# Editing a nanobody against ribosomal protein bS6

The target was small ribosomal subunit protein bS6 from a Halanaerobiaceae bacterium.

Target sequence: MTRLYETAFVLRPDLEEEARDALLERIKGIITDNQGEIVEVDVWGNKKLAYEINKYDTGFYVIMTFKGGTALVKELERNFRILDGVLRSLVINKEG

Starting nanobody, numbered sequentially along the chain: EVQLLESGGGLVQAGDSLRLSCAASGRTISTYNMGWFRQAPGKEREFVAAIRGGTDFTYYADSVKGRFTISRDNAKNTVYLQMNSLKPEDTAIYYCAADRDGGSFLSLMLGLEGYWGQGTQVTVSS

In silico complex, binder last:
Amino acid sequence: MTRLYETAFVLRPDLEEEARDALLERIKGIITDNQGEIVEVDVWGNKKLAYEINKYDTGFYVIMTFKGGTALVKELERNFRILDGVLRSLVINKEG
Amino acid sequence: EVQLLESGGGLVQAGDSLRLSCAASGRTISTYNMGWFRQAPGKEREFVAAIRGGTDFTYYADSVKGRFTISRDNAKNTVYLQMNSLKPEDTAIYYCAADRDGGSFLSLMLGLEGYWGQGTQVTVSS
Repeated sequence: MTRLYETAFVLRPDLEEEARDALLERIKGIITDNQGEIVEVDVWGNKKLAYEINKYDTGFYVIMTFKGGTALVKELERNFRILDGVLRSLVINKEG
Repeated sequence: EVQLLESGGGLVQAGDSLRLSCAASGRTISTYNMGWFRQAPGKEREFVAAIRGGTDFTYYADSVKGRFTISRDNAKNTVYLQMNSLKPEDTAIYYCAADRDGGSFLSLMLGLEGYWGQGTQVTVSS
């Protein structure tokens, strides 16, 4: 069944703009290719981190709201773990 | 300004329980997203547990699910972390954090700058 989810992910701050945009579009494609619907994309941009992640002190924050099923969430989480440019990620069910 | 002070750390044996407290001052924390993080020697700081402001919604790192419980007592302006079935790998300095004004639940959990305590040491011996 379709539920409302929110995801946040932190991209490497040293990606060139073209590579960063391609990575963002790839992440969006995972959602749409798995029967999901993107509701909102909120690009916060580079933000200072409270502590270093992989020796970076900044990260590029993106927050997305989407609708989908649990299979989509699992696939999205799997991709976040393997995509080189993603430093951190999280997906939560907004209906909770 | 929010000031956070952790307490309750100590030396315990594997399998023991501890409850950490995070006393907040300067502002009422009931509407702030709050979380616990930890940092083991030589490792990066990592997320442990969070509680959403204005609600009782909680989220946990996989490594502590089922063993740790975050809770909030608004009357005492305090957040707790109940840690059960402790393992040596739980050894770390534990930090309490609150998001800054206008932050989000997710961004706090992913390391965005906010308000942080000084930490309390938890050591779990085998």

Nothing was measured in a lab: the structures were predicted, and each effect was judged from the model's scoring of the interface.

## Mutant 1: Trp109 and Val110

With tryptophan in place of Met109 and valine in place of Leu110, both in CDR3, the nanobody scored below the starting design. Met109 had rested on target Leu90, and Leu110 on the target's strand residues Ala8, Val10, Ser89 and Leu90. The mutant could not be placed reliably, so crowding by tryptophan and lost reach from valine both remained possible causes.

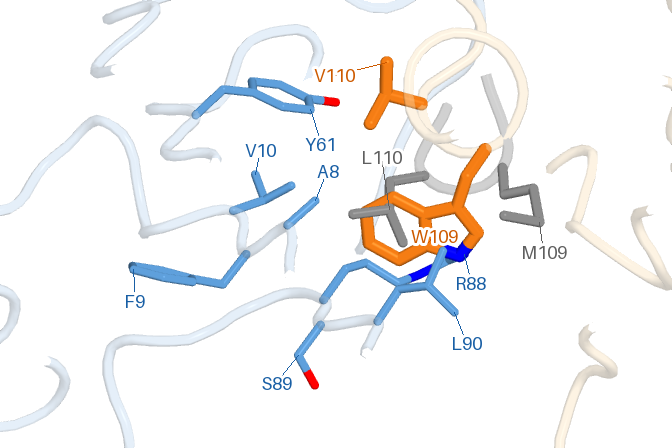
Valine in place of Leu110 and tryptophan in place of Met109 near target Ala8, Val10 and Leu90, with old side chains gray, new ones orange and target residues blue. Each close-up shows one of several predicted models, with close polar atoms joined by dashes; a bond that most other predictions lack is treated as absent in the text.

## Mutant 2: Lys106

Lysine in place of Leu106 was expected to reduce affinity. This CDR3 leucine had lain against target Glu6, Thr7, Ala8, Leu90 and Ile92. No dependable binding geometry emerged, but burying a charge on this largely nonpolar patch was probably costly, even with Glu6 nearby.

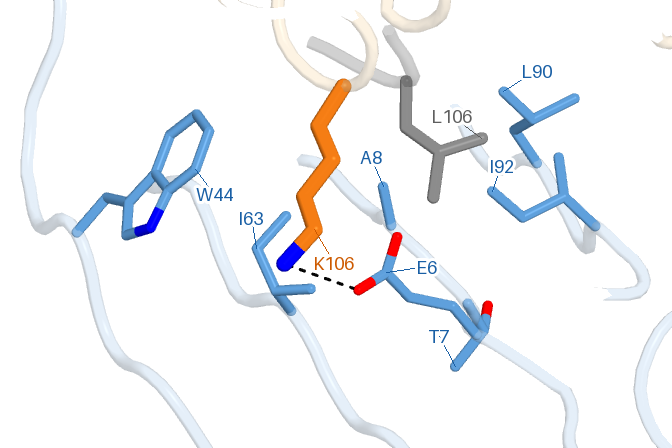
Lysine in place of Leu106, by target Glu6, Ala8, Leu90 and Ile92.

## Mutant 3: Ala106 and Val112

Alanine in place of Leu106 and valine in place of Leu112 left the score essentially unchanged. Ala106 lost target Thr7 and Leu90 but kept Glu6, Ala8 and Ile92, adding a backbone hydrogen bond to Glu6. Val112 retained target Trp44 and Tyr61 but lost Lys47. Binder Ser104 also gained a hydrogen bond to Glu6, so polar contacts may have offset the lost packing. Neither edit was kept.

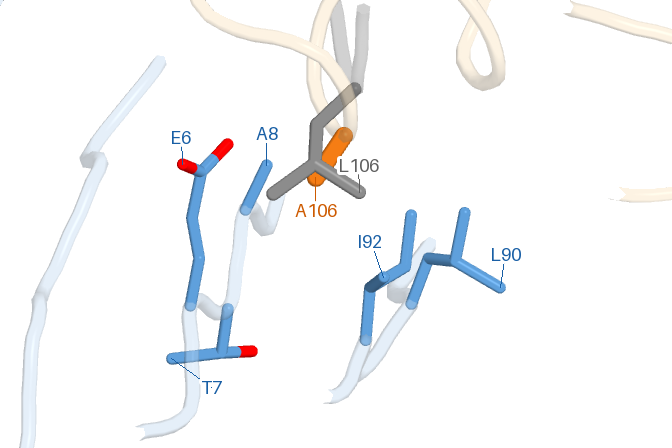
Alanine in place of Leu106, by target Glu6, Ala8 and Ile92.

## Mutant 4: Arg59 and Ile112

With arginine in place of Tyr59 and isoleucine in place of Leu112, the modelled interface deteriorated. Tyr59, in CDR2, had touched target Leu90 and Ile92, while Leu112 had met target Trp44, Lys47 and Tyr61. A charge beside nonpolar residues or the altered branching at 112 could have been responsible, but the complex was too uncertain to tell.

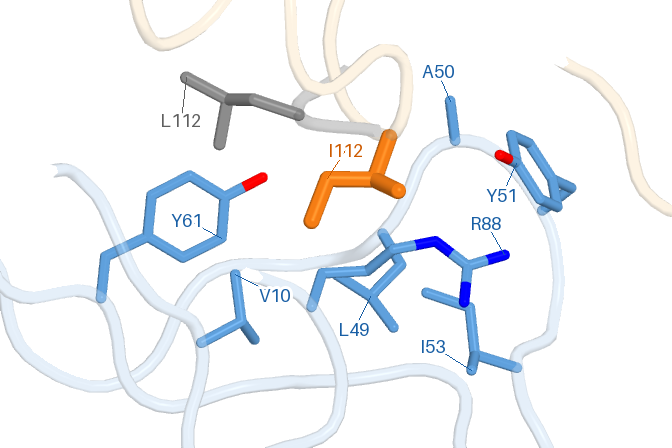
Isoleucine in place of Leu112, by target Tyr51, Ile53 and Tyr61.

## Mutant 5: Arg59 and His110

Arginine in place of Tyr59, paired with histidine in place of Leu110, scored below the parent sequence, which was still the starting design. Polar histidine may have been a poor match for target Ala8, Val10 and Leu90. However, the mutant had no trustworthy placement, and Arg59 could equally have explained the loss.

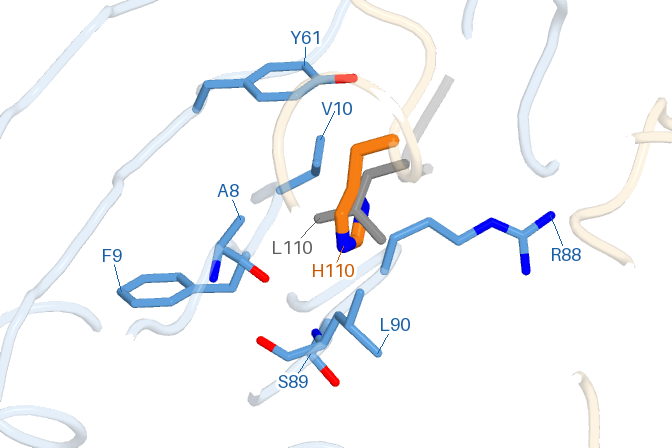
Histidine in place of Leu110, by target Ala8, Val10 and Leu90.

## Mutant 6: Leu113

Leucine in place of Glu113 scored far above the parent sequence. The glutamate, in CDR3, had leaned on target Lys48 and shared a backbone hydrogen bond with it. Leucine instead settled against target Leu49 and Tyr61, whose hydrophobic surfaces probably suited it better than a carboxylate.

Its neighbors rearranged too. Binder Gly111 gained a backbone hydrogen bond to target Tyr51, and binder Leu112 gained contact with that tyrosine and a backbone pairing with target Ala50. Binder Phe37, Tyr59 and Ser107 lost touch with target Tyr51, Leu90 and Tyr61, respectively. This mutant became the parent sequence.

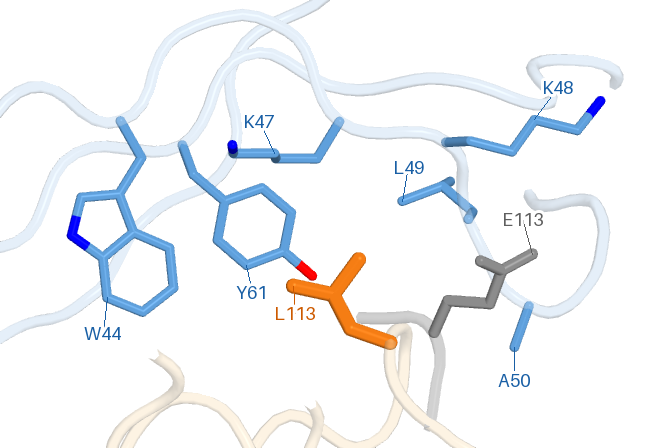
Leucine in place of Glu113, by target Lys48, Leu49 and Tyr61.

## Mutant 7: Trp113

Tryptophan in place of Leu113 was expected to reduce affinity sharply. Where leucine had fitted against target Leu49 and Tyr61, the model no longer found a convincing complex. The indole may have been too large, suggesting that hydrophobicity alone was not enough.

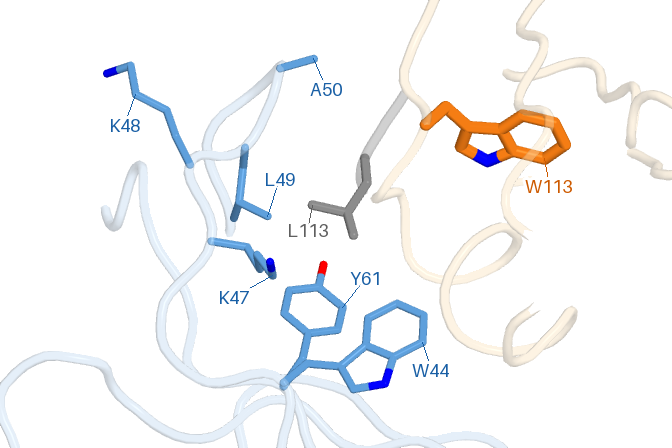
Tryptophan in place of Leu113, by target Trp44, Leu49 and Tyr61.

## Mutant 8: Ser112

Serine in place of Leu112 made the modelled interface deteriorate. In the parent sequence, this leucine now lay among target Tyr51, Ile53, Tyr61 and Arg88. Serine preserved the backbone pairing with target Ala50 and made a hydrogen bond to Tyr61, but gave up the packing. The new bond apparently did not repay that loss.

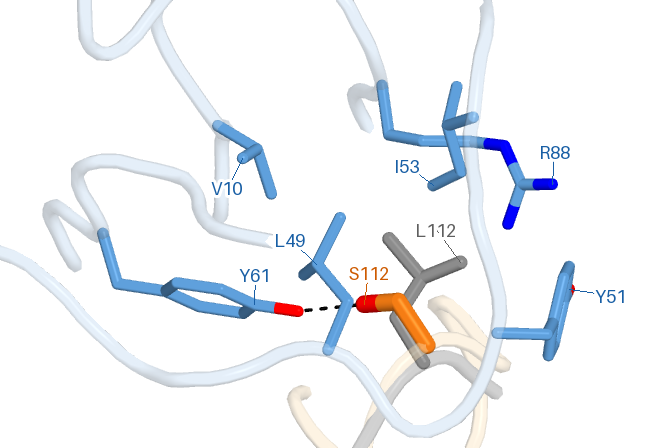
Serine in place of Leu112, by target Tyr51, Ile53, Tyr61 and Arg88.

## Mutant 9: Ala104 and Ile113

A mutant with alanine in place of Ser104 and isoleucine in place of Leu113 scored below the parent sequence. Ala104 still touched target Trp44, and Ile113 still met target Leu49 and Tyr61. The contacts did not explain the decline, and neither edit was tested alone.

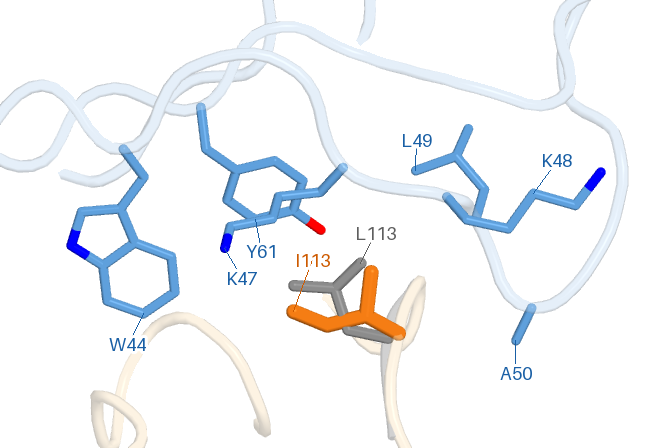
Isoleucine in place of Leu113, by target Leu49 and Tyr61.

## Mutant 10: Tyr111 and Ser112

With tyrosine in place of Gly111 and serine in place of Leu112, the modelled interface deteriorated severely. The nanobody's position became uncertain. Ser112 alone had caused a smaller decline, which implicated tyrosine in the extra loss. Glycine's small size or backbone freedom may have allowed the close approach needed for its hydrogen bond to target Tyr51.

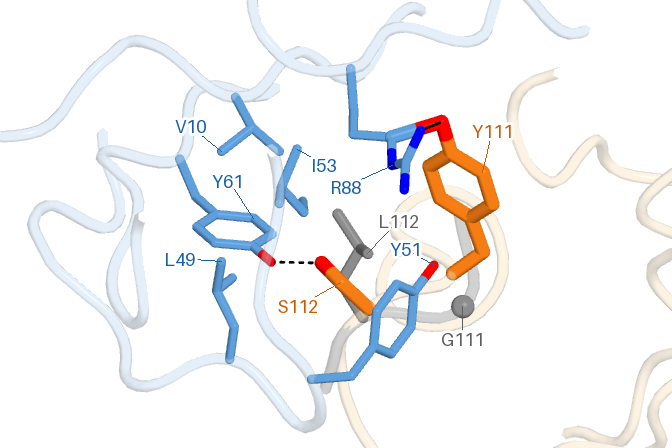
Tyrosine in place of Gly111 and serine in place of Leu112, by target Tyr51, Ile53 and Tyr61.

## Mutant 11: Met112 and Val113

Methionine in place of Leu112 and valine in place of Leu113 were together expected to reduce affinity greatly. The leucines had covered target Leu49, Tyr51, Ile53, Tyr61 and Arg88, and their replacements gave no reliable complex. Since both edits preserved nonpolar character, shape probably mattered at one or both positions.

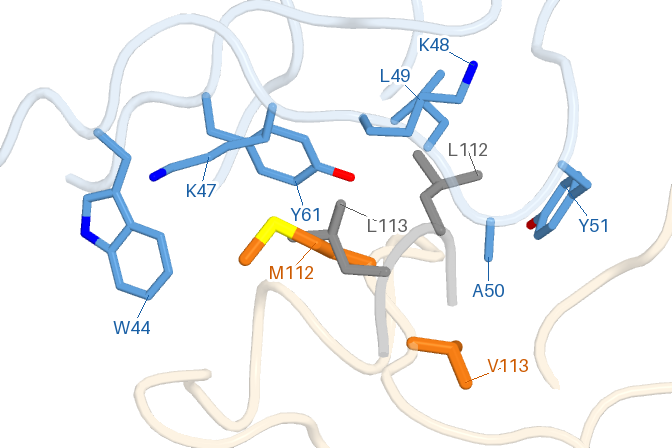
Methionine in place of Leu112 and valine in place of Leu113, by target Leu49, Tyr51 and Tyr61.

## Mutant 12: Phe106

Phenylalanine in place of Leu106 scored far below the parent sequence. The ring kept only target Ile92, losing Glu6, Thr7, Ala8 and Leu90. It was probably too broad and rigid to sit where leucine had. Binder Arg100 also ceased to lie near the similarly charged target Lys47, but this did not rescue the mutant.

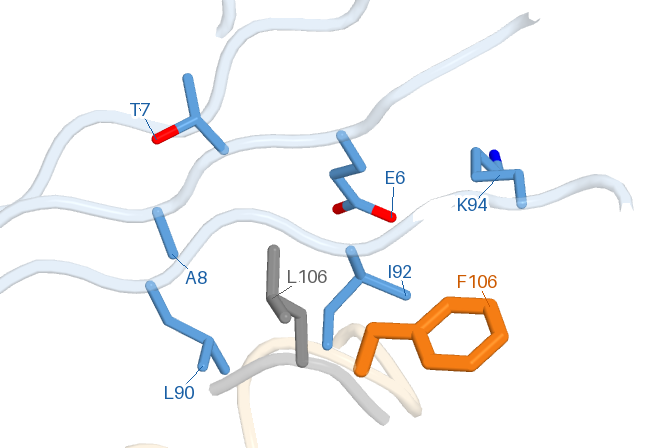
Phenylalanine in place of Leu106, by target Glu6, Leu90, Ile92 and Lys94.

## Mutant 13: Tyr100 and Ile106

With tyrosine in place of Arg100 and isoleucine in place of Leu106, the modelled interface improved greatly. Arg100 had touched target Trp44 while holding a positive charge near target Lys47. Tyrosine removed that charge and made no consistent target contact. Ile106 kept all of leucine's partners and added target Ile63, while binder Leu110 gained packing against target Tyr61.

Relief of repulsion, a closer aliphatic fit or both could have produced the gain, as neither edit was isolated. Both were carried forward.

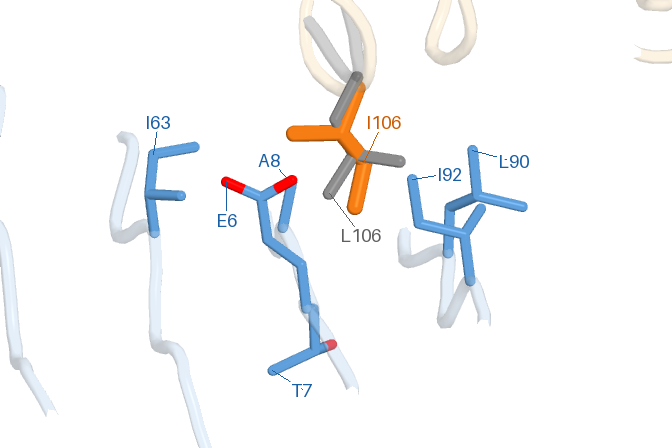
Isoleucine in place of Leu106, by target Ala8, Ile63, Leu90 and Ile92.

## Mutant 14: Asn103 and Leu109

Asparagine in place of Gly103, together with leucine in place of Met109, was expected to enhance affinity. Glycine had only grazed target Trp44, whereas asparagine offered a side chain and rested against it. Leu109 met target Leu90 and Ile92 just as methionine had in the parent sequence. Fuller coverage of the tryptophan or leucine's lower flexibility may have helped. Both edits joined the parent sequence.

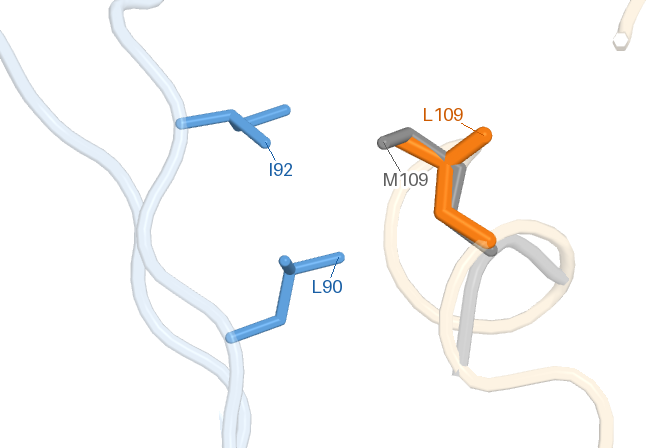
Leucine in place of Met109, by target Leu90 and Ile92.

## Mutant 15: Phe109

Phenylalanine in place of Leu109 sent the score far below that of the parent sequence. Leucine's fit against target Leu90 and Ile92 gave way to a poorly defined complex. An aromatic ring may have been too bulky here, consistent with the earlier mutant containing Trp109.

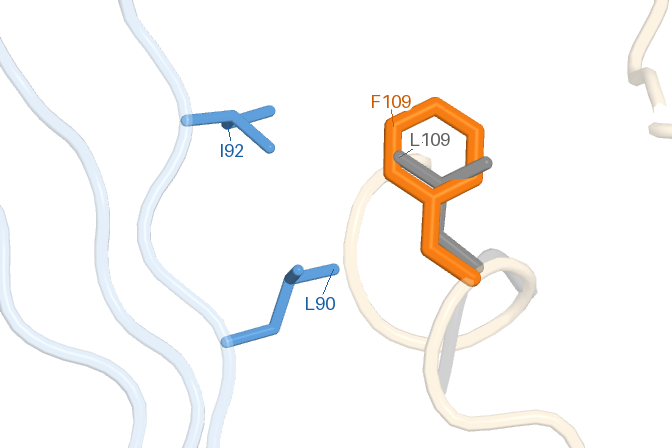
Phenylalanine in place of Leu109, by target Leu90 and Ile92.

## Mutant 16: Ile109 and Ser111

Isoleucine in place of Leu109 and serine in place of Gly111 caused the modelled interface to deteriorate sharply. Leu109 had covered target Leu90 and Ile92, and Gly111 had hydrogen-bonded to target Tyr51, but the new contacts could not be read reliably. Branching near the backbone at 109 or the loss of glycine may have disturbed the loop.

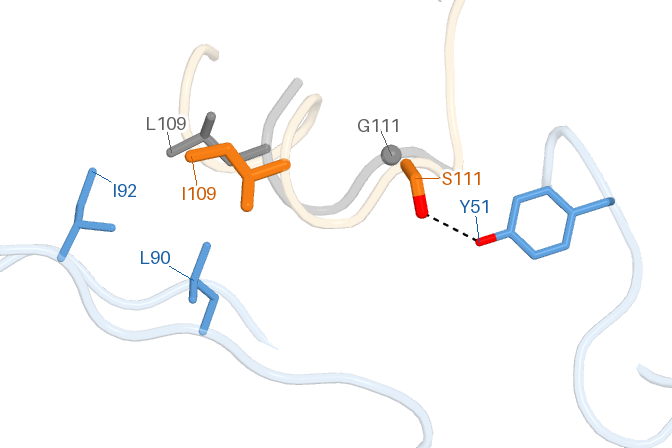
Serine in place of Gly111 and isoleucine in place of Leu109, by target Tyr51, Leu90 and Ile92.

## Mutant 17: Gln112 and Met113

Glutamine in place of Leu112 and methionine in place of Leu113 were expected to reduce affinity substantially. No credible arrangement replaced the leucines' contacts around target Leu49, Tyr51, Ile53 and Tyr61. Glutamine's polarity was a plausible cause, given the result with Ser112, but methionine could also have contributed.

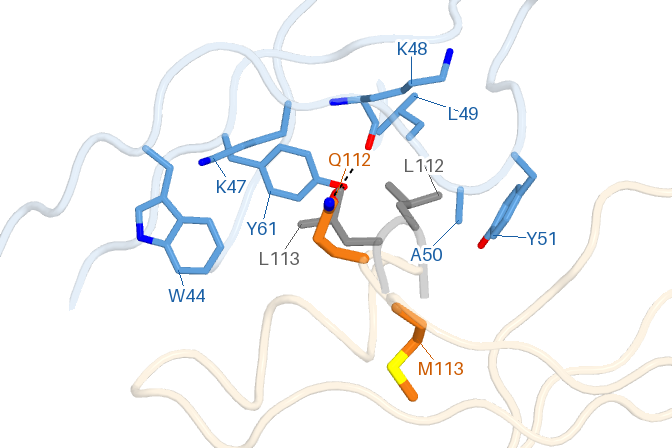
Glutamine in place of Leu112 and methionine in place of Leu113, by target Leu49, Tyr51 and Tyr61.

## The design with Tyr100, Asn103, Ile106, Leu109 and Leu113

Mutant 14 was the best design overall. It scored far above the start and had a confidently predicted interface, with all its retained edits in CDR3.

Final sequence: EVQLLESGGGLVQAGDSLRLSCAASGRTISTYNMGWFRQAPGKEREFVAAIRGGTDFTYYADSVKGRFTISRDNAKNTVYLQMNSLKPEDTAIYYCAADYDGNSFISLLLGLLGYWGQGTQVTVSS

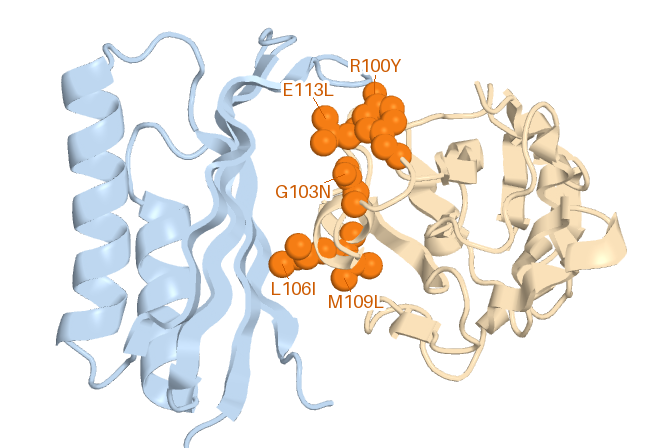
The whole final complex, with the target pale blue, the binder pale orange and side chains that differ from the start as orange spheres.

The predictions favored a CDR3 that laid aliphatic side chains across the target's strands and adjoining loop. On the strands, binder Ile106, Leu109 and Leu110 together covered target Ala8, Ile63, Leu90 and Ile92. Toward the loop, binder Leu112 and Leu113 shared target Tyr61 and between them reached Leu49, Tyr51 and Ile53. Leucine at 113 was the only edit shown to give a large gain alone.

The favored design also kept backbone hydrogen bonds from binder Gly111 and Leu112 to target Tyr51 and Ala50, respectively. It placed Asn103 against target Trp44 and left position 100 uncharged, although both features arose in paired edits. In the unedited framework, Glu44 formed a salt bridge with target Arg88, while Arg45 and Trp116 met target Tyr51.

The predictions disfavored the aromatic residues tried at 106, 109 and 113, lysine at 106, glutamate at 113 and serine at 112. Paired edits also argued, less directly, against replacing Leu110 or Gly111. Even some conservative combinations scored poorly, so the preference appeared to be for medium-sized nonpolar side chains of a particular shape: isoleucine or leucine at 106, and leucine at 109, 110, 112 and 113, around a glycine at 111.